Designing a nanobody against a bacterial DUF493 domain-containing protein

Target, a bacterial DUF493 domain-containing protein: MYQNKRTKDFYSRFLENLKFSQSWPGPYMFKFILKGNDIQTNRLKLLFLDMNPVFSIKKSSNNRFLSLSIKVTMNSPEEVITIYKQVSKFKGVITL

Starting nanobody, numbered sequentially along the chain: EVQLVESGGGVVQPGGSLRLSCAASGFLFLVSLMSWVRQAPGKGPEWVSAINGIGGNTYYADSVKGRFTISRDNSKNTLYLQMNSLRPEDTALYYCAKDAFELDVSEDWISSQGTLVTVSS

Predicted complex (target, then binder):
Amino acid sequence: MYQNKRTKDFYSRFLENLKFSQSWPGPYMFKFILKGNDIQTNRLKLLFLDMNPVFSIKKSSNNRFLSLSIKVTMNSPEEVITIYKQVSKFKGVITL
Amino acid sequence: EVQLVESGGGVVQPGGSLRLSCAASGFLFLVSLMSWVRQAPGKGPEWVSAINGIGGNTYYADSVKGRFTISRDNSKNTLYLQMNSLRPEDTALYYCAKDAFELDVSEDWISSQGTLVTVSS
């Protein structure tokens, strides 16, 4: 019943920005920073496996962090937001 | 194309305060992680702070925790850094950056002139 107005307003504005920024379906790149944890990285990759993703991983020079980039064609801006909401529940993942 | 313009630098005494601003355009600011990076004379770039768009989480280098506060105004596409209790070792060119985080800071992310902060007695 309770809903955070700031969070609802943020995603409404995000949806508008996505609709304006490009056509849909269209290419989108997700970028995340994680601590060098293969389990968490693999859990993130599983979200995209049926979407024909192209993964790119770059490790920090001290191996404390890694950057995961995922290129994927998204059917709609709503699906992009759904992915971000799912990832927000992951601990230790920084969304870029 | 990404454009970042920093302002608010100057000369202050130790213990003083400054507020830096960064005007951003050419990308989806609302959802982008934004960062401050500084480069002291004769040294490599040093990551200072970041704030992500989704969640609004803030991150700080140990050297600035408790003294610096990062914030953003998404309606103005503007990033801020409030710097308090300034020390001579904070003297540097300060840059804002998109997507920069922690120890992976390189000069490839520098796309602007920065704003100079000098802390001197």

All structures here are predicted, and the binding outcomes are computed from them, not measured.

1. With the starting nanobody as the parent, what does V31L/D104Y do? Result: Computed binding goes down sharply. In the parent, V31 rests against target F14, while D104 contacts target S60 and hydrogen-bonds to the backbone of target S61. The variant cannot be placed reliably, so crowding by the larger side chains is only a possible explanation.

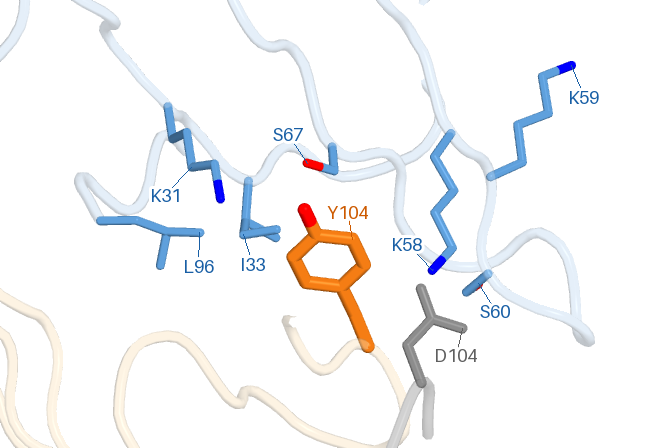
D104Y overlaid on the parent's pose near target K58, K59 and S60, with the old side chain gray, the new one orange and target residues blue. Throughout, dashed lines are the polar contacts of just the one model drawn; the text follows the consensus of the predictions, so the two can differ.

2. How does L28F/E107P compare with the parent? Result: Computed binding goes up greatly, and this design becomes the parent. Binder L28 lay against target N17 and S21; F28 meets target F14 and N17, plausibly benefiting from aromatic packing. E107 had no stable contact, whereas P107 grazes target S67. Binder I54 also gains target T95, and D104 and V105 reach target K58, although L30 loses target F14. Neither change can be credited alone.

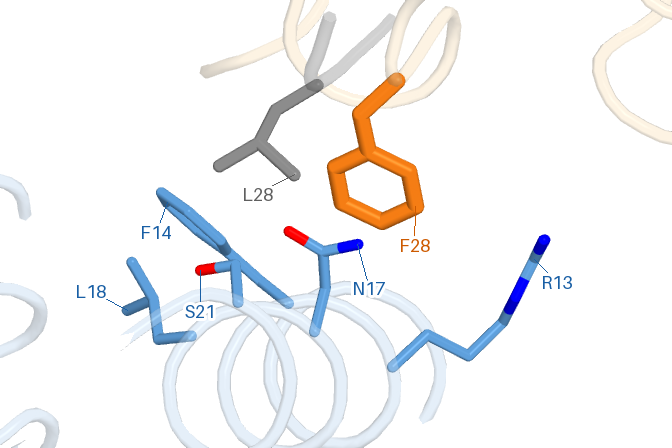
L28F beside target F14, N17 and S21.

3. What follows from V31I/E102P? Result: Computed binding goes down. Binder V31 touched target F10 and F14, but I31 keeps only F14. P102 retains the glutamate's contact with target F65 and adds target I33, which binder F101 loses. The added nonpolar contact may therefore come at a neighbor's expense.

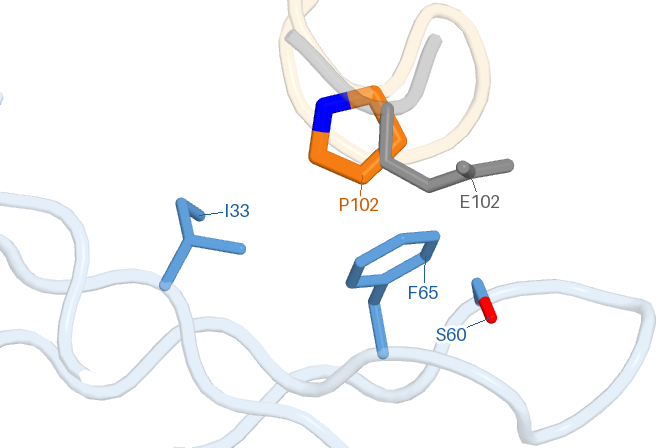
E102P with target I33, S60 and F65.

4. Does N52T/D108R help or hurt? Result: Computed binding goes up, and both changes pass into the new parent. Binder N52 brushed target T95, and T52 lightly touches target I94 as well. D108 formed a salt bridge with target K31, while R108 has no lasting partner. These contacts do not explain the gain.

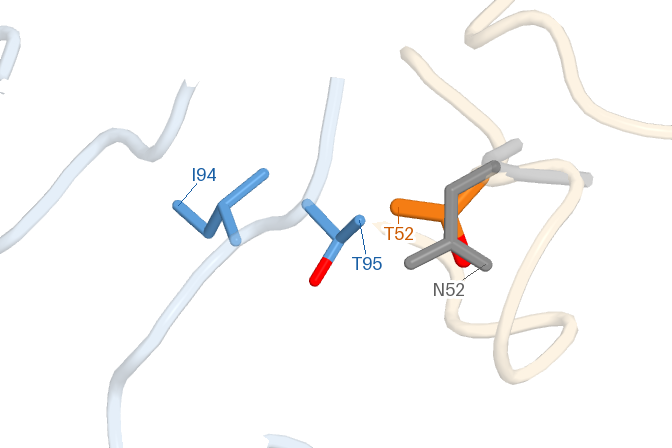
N52T next to target I94 and T95.

5. What happens with F28S/V105Y? Result: Computed binding goes down steeply. Binder F28 lay against target F14 and N17, but the small, polar serine only grazes N17. Y105 loses the valine's contact with target S60 and its backbone hydrogen bond to target S67. Binder D104 also lets go of target S60 and S61, while L103 settles against target S60 and F65. Disruption at either patch could contribute.

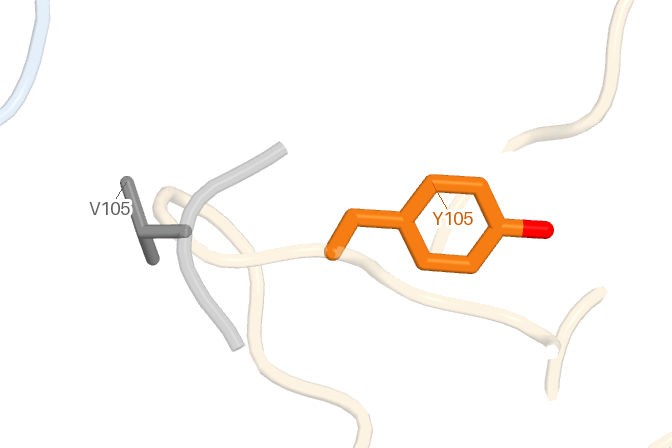
V105Y with the parent overlaid on the new pose and no target residue close enough to draw.

6. How does L33V/G53N fare? Result: Computed binding goes down by a wide margin. Binder position 33 still meets target L96, and N53 adds only a faint touch on target T95 to the glycine's on target F10. Next door, however, I54 loses target F14, Y84 and T95. A side chain at 53 may reshape the loop that positions I54, though the shorter V33 could also matter.

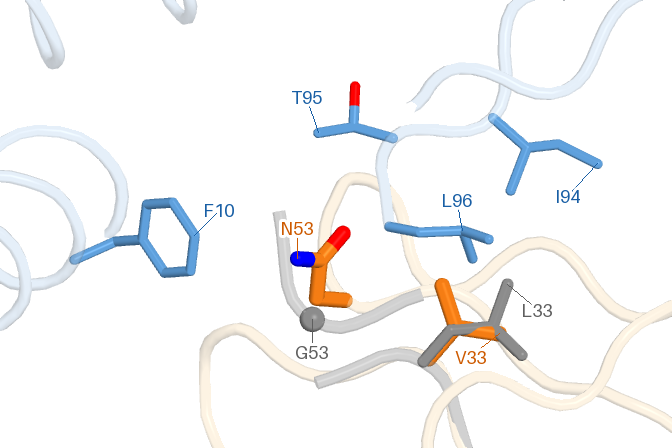
L33V/G53N near target F10, I94, T95 and L96.

7. What is the effect of F28T/E102R? Result: The pair sends computed binding far down. T28 replaces the ring's packing against target F14 and N17 with a glancing contact on N17. R102 meets target F65, as the glutamate did. Binder L30 gains target F14 and D99 forms a salt bridge with target K31, apparently too little to offset the missing ring, the reversed charge or both.

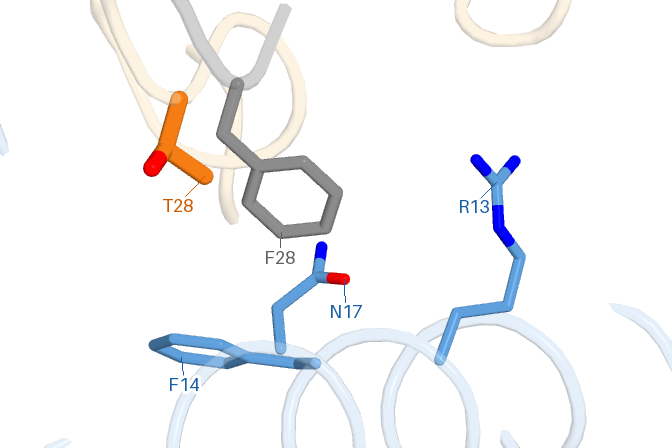
F28T beside target R13, F14 and N17.

8. Which way does L30W/E102F move the prediction? Result: Computed binding goes down sharply. In the parent, L30 sits against F10 and R13 on a target helix, and E102 against target F65. The two aromatic replacements may be too bulky, but the variant has no dependable pose in which to check this.

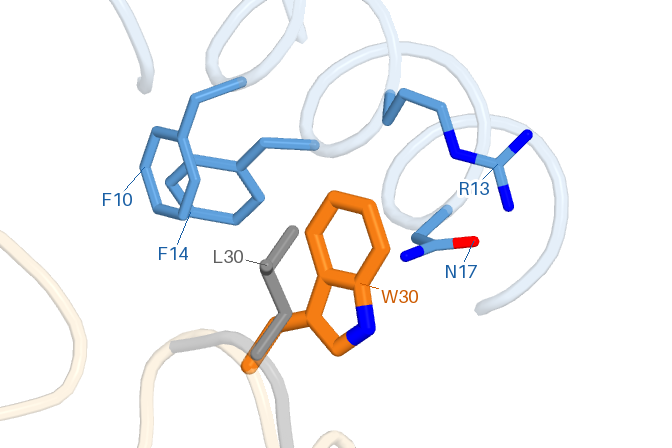
L30W with target F10, R13, F14 and N17.

9. What does F28N/P107W bring? Result: Computed binding goes down heavily. N28 hydrogen-bonds to target N17 but gives up the phenylalanine's packing against target F14 and N17. W107 loses the proline's contact with target K31, while binder E102 gains a salt bridge to target R64. The new polar interactions seem a poor exchange for the lost packing.

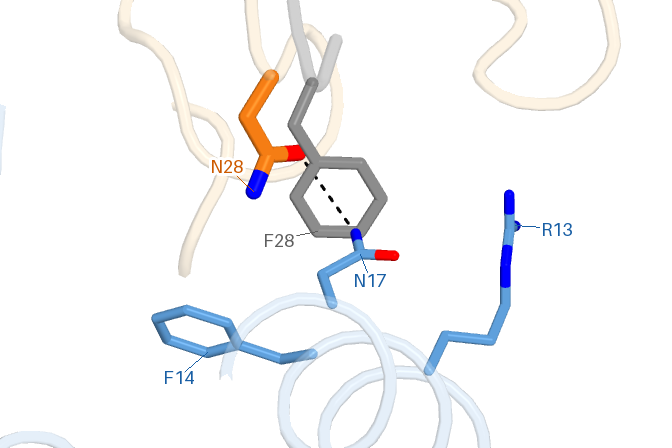
F28N near target R13, F14 and N17.

10. How does the design respond to G53V/I54M? Result: Its computed binding goes far down. The parent's G53 just touches target F10, and I54 nestles among target F10, F14, Y84 and T95. No reliable pose emerges for the variant. Valine may restrict a backbone shape that glycine allows, or flexible methionine may fit less well than branched isoleucine.

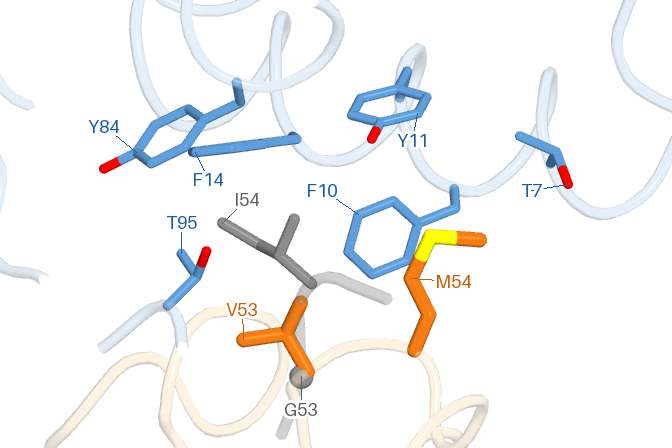
G53V/I54M overlaid on the parent's pose near target F10, F14, Y84 and T95.

11. What comes of E102P/P107D? Result: Computed binding goes down. D107 turns the proline's packing against target K31 into a salt bridge. As in trial 3, P102 keeps target F65 and gains target I33 while binder F101 loses I33. That exchange may be costly, and a salt bridge does not always repay the removal of water from its charges.

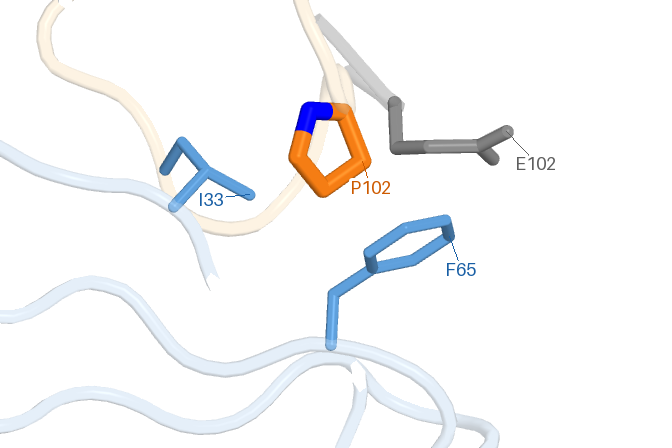
E102P beside target I33 and F65.

12. Where does F101V/D104G leave the design? Result: Computed binding goes down steeply. Binder F101 spanned target I33, F65 and I94, whereas valine reaches only I33. G104 loses the aspartate's contact with target S60 and its hydrogen bonds to the backbone and side chain of target S61. Both losses probably count, but their shares cannot be separated.

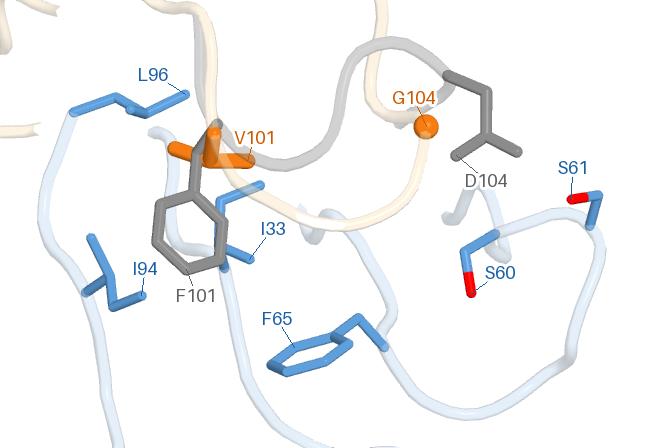
F101V/D104G with target I33, S60, S61, F65 and I94.

13. What does A100V/E102R do? Result: Computed binding goes down. Neither alanine nor valine at binder position 100 holds a contact with the target. R102 keeps the glutamate's contact with target F65 but brings a positive charge close to target R64. Repulsion is a plausible cause, although V100 could affect the loop indirectly.

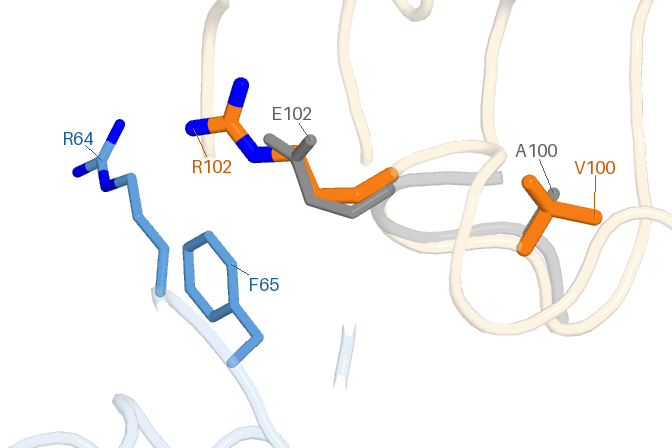
A100V/E102R near target R64 and F65.

14. How does V31Y/F101W compare with the parent? Result: Computed binding goes down greatly. Both larger residues keep the old partners: target F14 for position 31, and target I33, F65 and I94 for position 101. However, binder F28 shifts from target F14 to S21, and L30 picks up target F14. The added bulk may push F28 out of a favorable position.

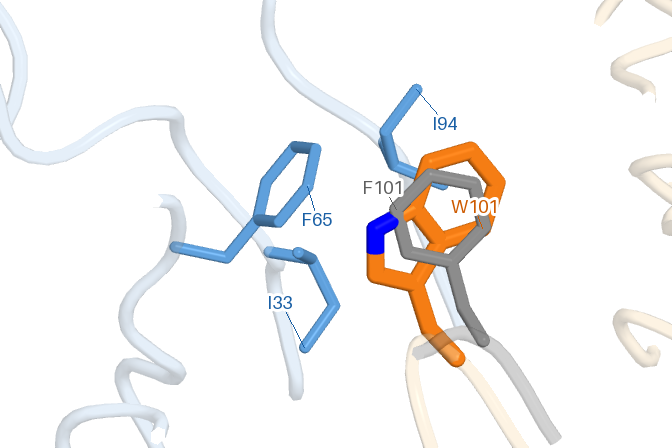
F101W among target I33, F65 and I94.

15. What happens with V31I/S106M? Result: The pair takes computed binding down. I31 meets target F14, as valine did. Binder S106 only skimmed target I33 and L96, whereas M106 presses against both, plus target K31 and S67. Binder E102 also gains a salt bridge to target R64. The richer contacts leave the decline unexplained.

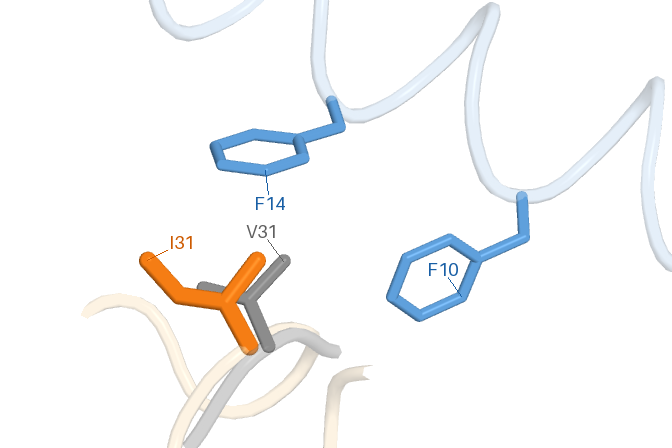
V31I beside target F10 and F14.

16. Does F28L/V31I help or hurt? Result: Computed binding goes down. L28 retains target F14 and N17, I31 retains target F14, and binder L30 gains that residue too. With the partners preserved, the cause may lie in finer fit: leucine lacks the flat aromatic face, and isoleucine needs more room than valine.

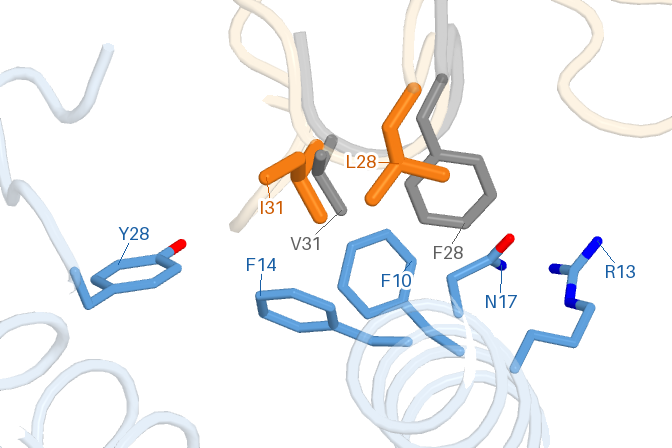
F28L/V31I near target F10, R13, F14 and N17.

17. What follows from L30N/G53T? Result: Computed binding goes down by a wide margin. The parent's L30 leans on target F10 and R13, and G53 brushes target F10. The variant's placement is too uncertain to read contacts from. Losing a nonpolar side chain at 30 and adding a branched one at 53 could each disturb the fit along this helix.

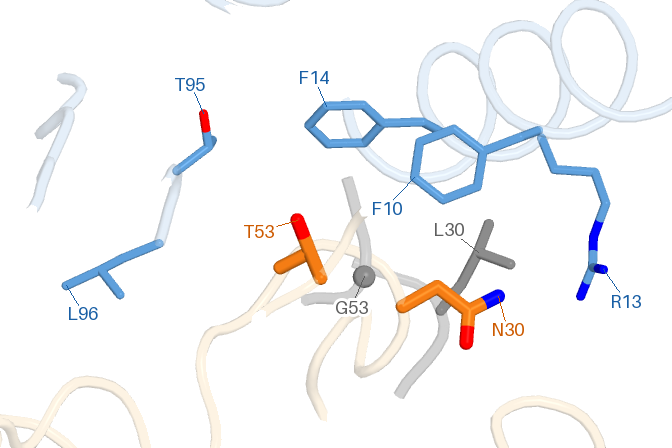
L30N/G53T with target F10, R13, F14 and T95.

18. How does I54V/P107R fare? Result: Computed binding goes down sharply. V54, one carbon smaller than isoleucine, keeps target F10, Y84 and T95 but no longer reaches target F14. R107 loses the proline's contact with target K31, whose positive charge may repel it. Either loss could contribute.

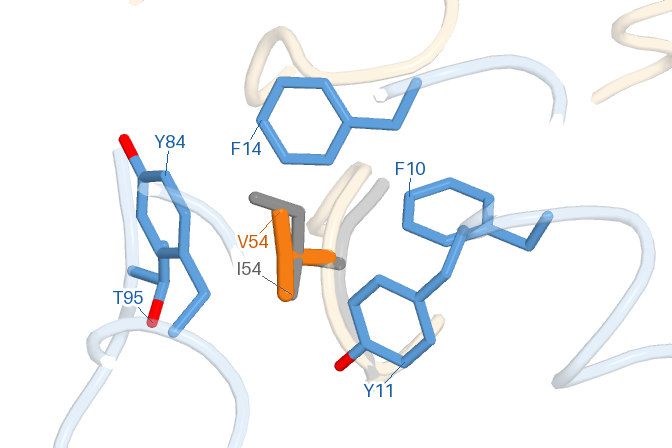
I54V among target F10, Y11, F14, Y84 and T95.

19. What is the effect of V31I/G53A? Result: Computed binding goes far down. Binder position 31 still meets target F14, and position 53 still grazes target F10, yet I54 loses target F14 and T95. Other pairs containing V31I cost less, and trial 6 shows a similar loss of I54 contacts. This suggests that even a methyl group at 53 unsettles the loop, although G53A is never tested alone.

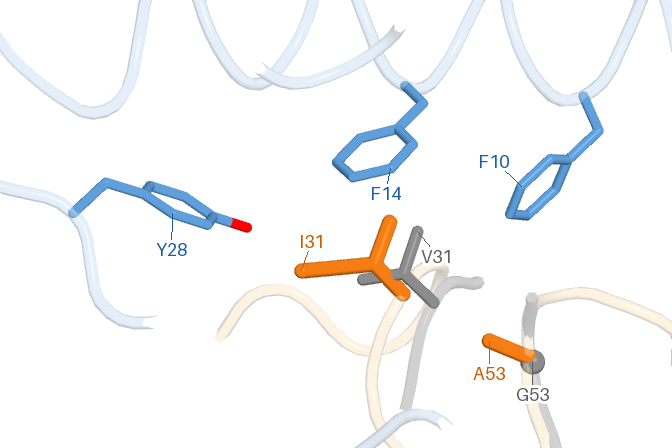
V31I/G53A near target F10, F14 and Y28.

The best design overall comes from trial 4 and carries L28F/N52T/E107P/D108R, with computed binding far above that of the starting nanobody.

Final sequence: EVQLVESGGGVVQPGGSLRLSCAASGFFFLVSLMSWVRQAPGKGPEWVSAITGIGGNTYYADSVKGRFTISRDNSKNTLYLQMNSLRPEDTALYYCAKDAFELDVSPRWISSQGTLVTVSS

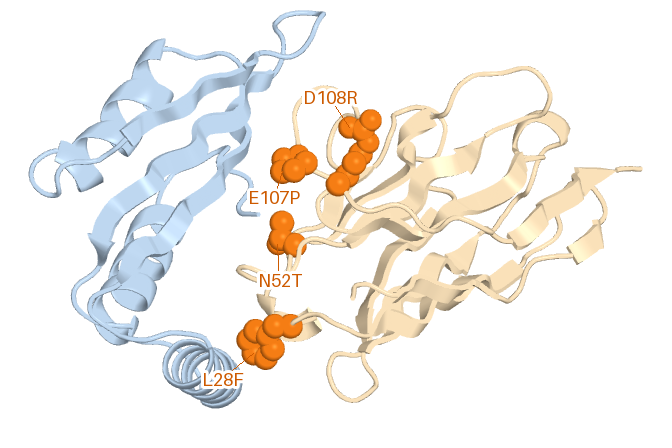
The whole final complex, with the target pale blue, the binder pale orange and the side chains that differ from the start as orange spheres.

The predictions favor closely fitted nonpolar side chains around the target helix bearing F10 and F14. Binder F28 lays an aromatic ring against target F14 and N17, L30 covers target F10 and R13, and compact V31 meets target F14. Binder I54 spans target F10, F14, Y84 and T95, apparently helped by glycine at 53.

Across the target's strands and loops, they favor phenylalanine at binder position 101, against target I33, F65 and I94, and aspartate at 104, hydrogen-bonded to target S61. Glutamate suits 102, beside target F65 and near the positive target R64. Valine at 105 contacts target S60 and S67, and proline at 107 rests on target K31. Binder L33 and Y59 add packing against target L96 and I94, respectively.

Because every trial pairs two changes, preferences at single positions remain inferences. The predictions argue against any side chain at binder position 53, small polar residues at 28, extra bulk at 31, shorter side chains at 54, resizing the ring at 101, and proline or positive charge at 102. They favor preserving the existing packing and hydrogen bonds over simply adding contacts or salt bridges.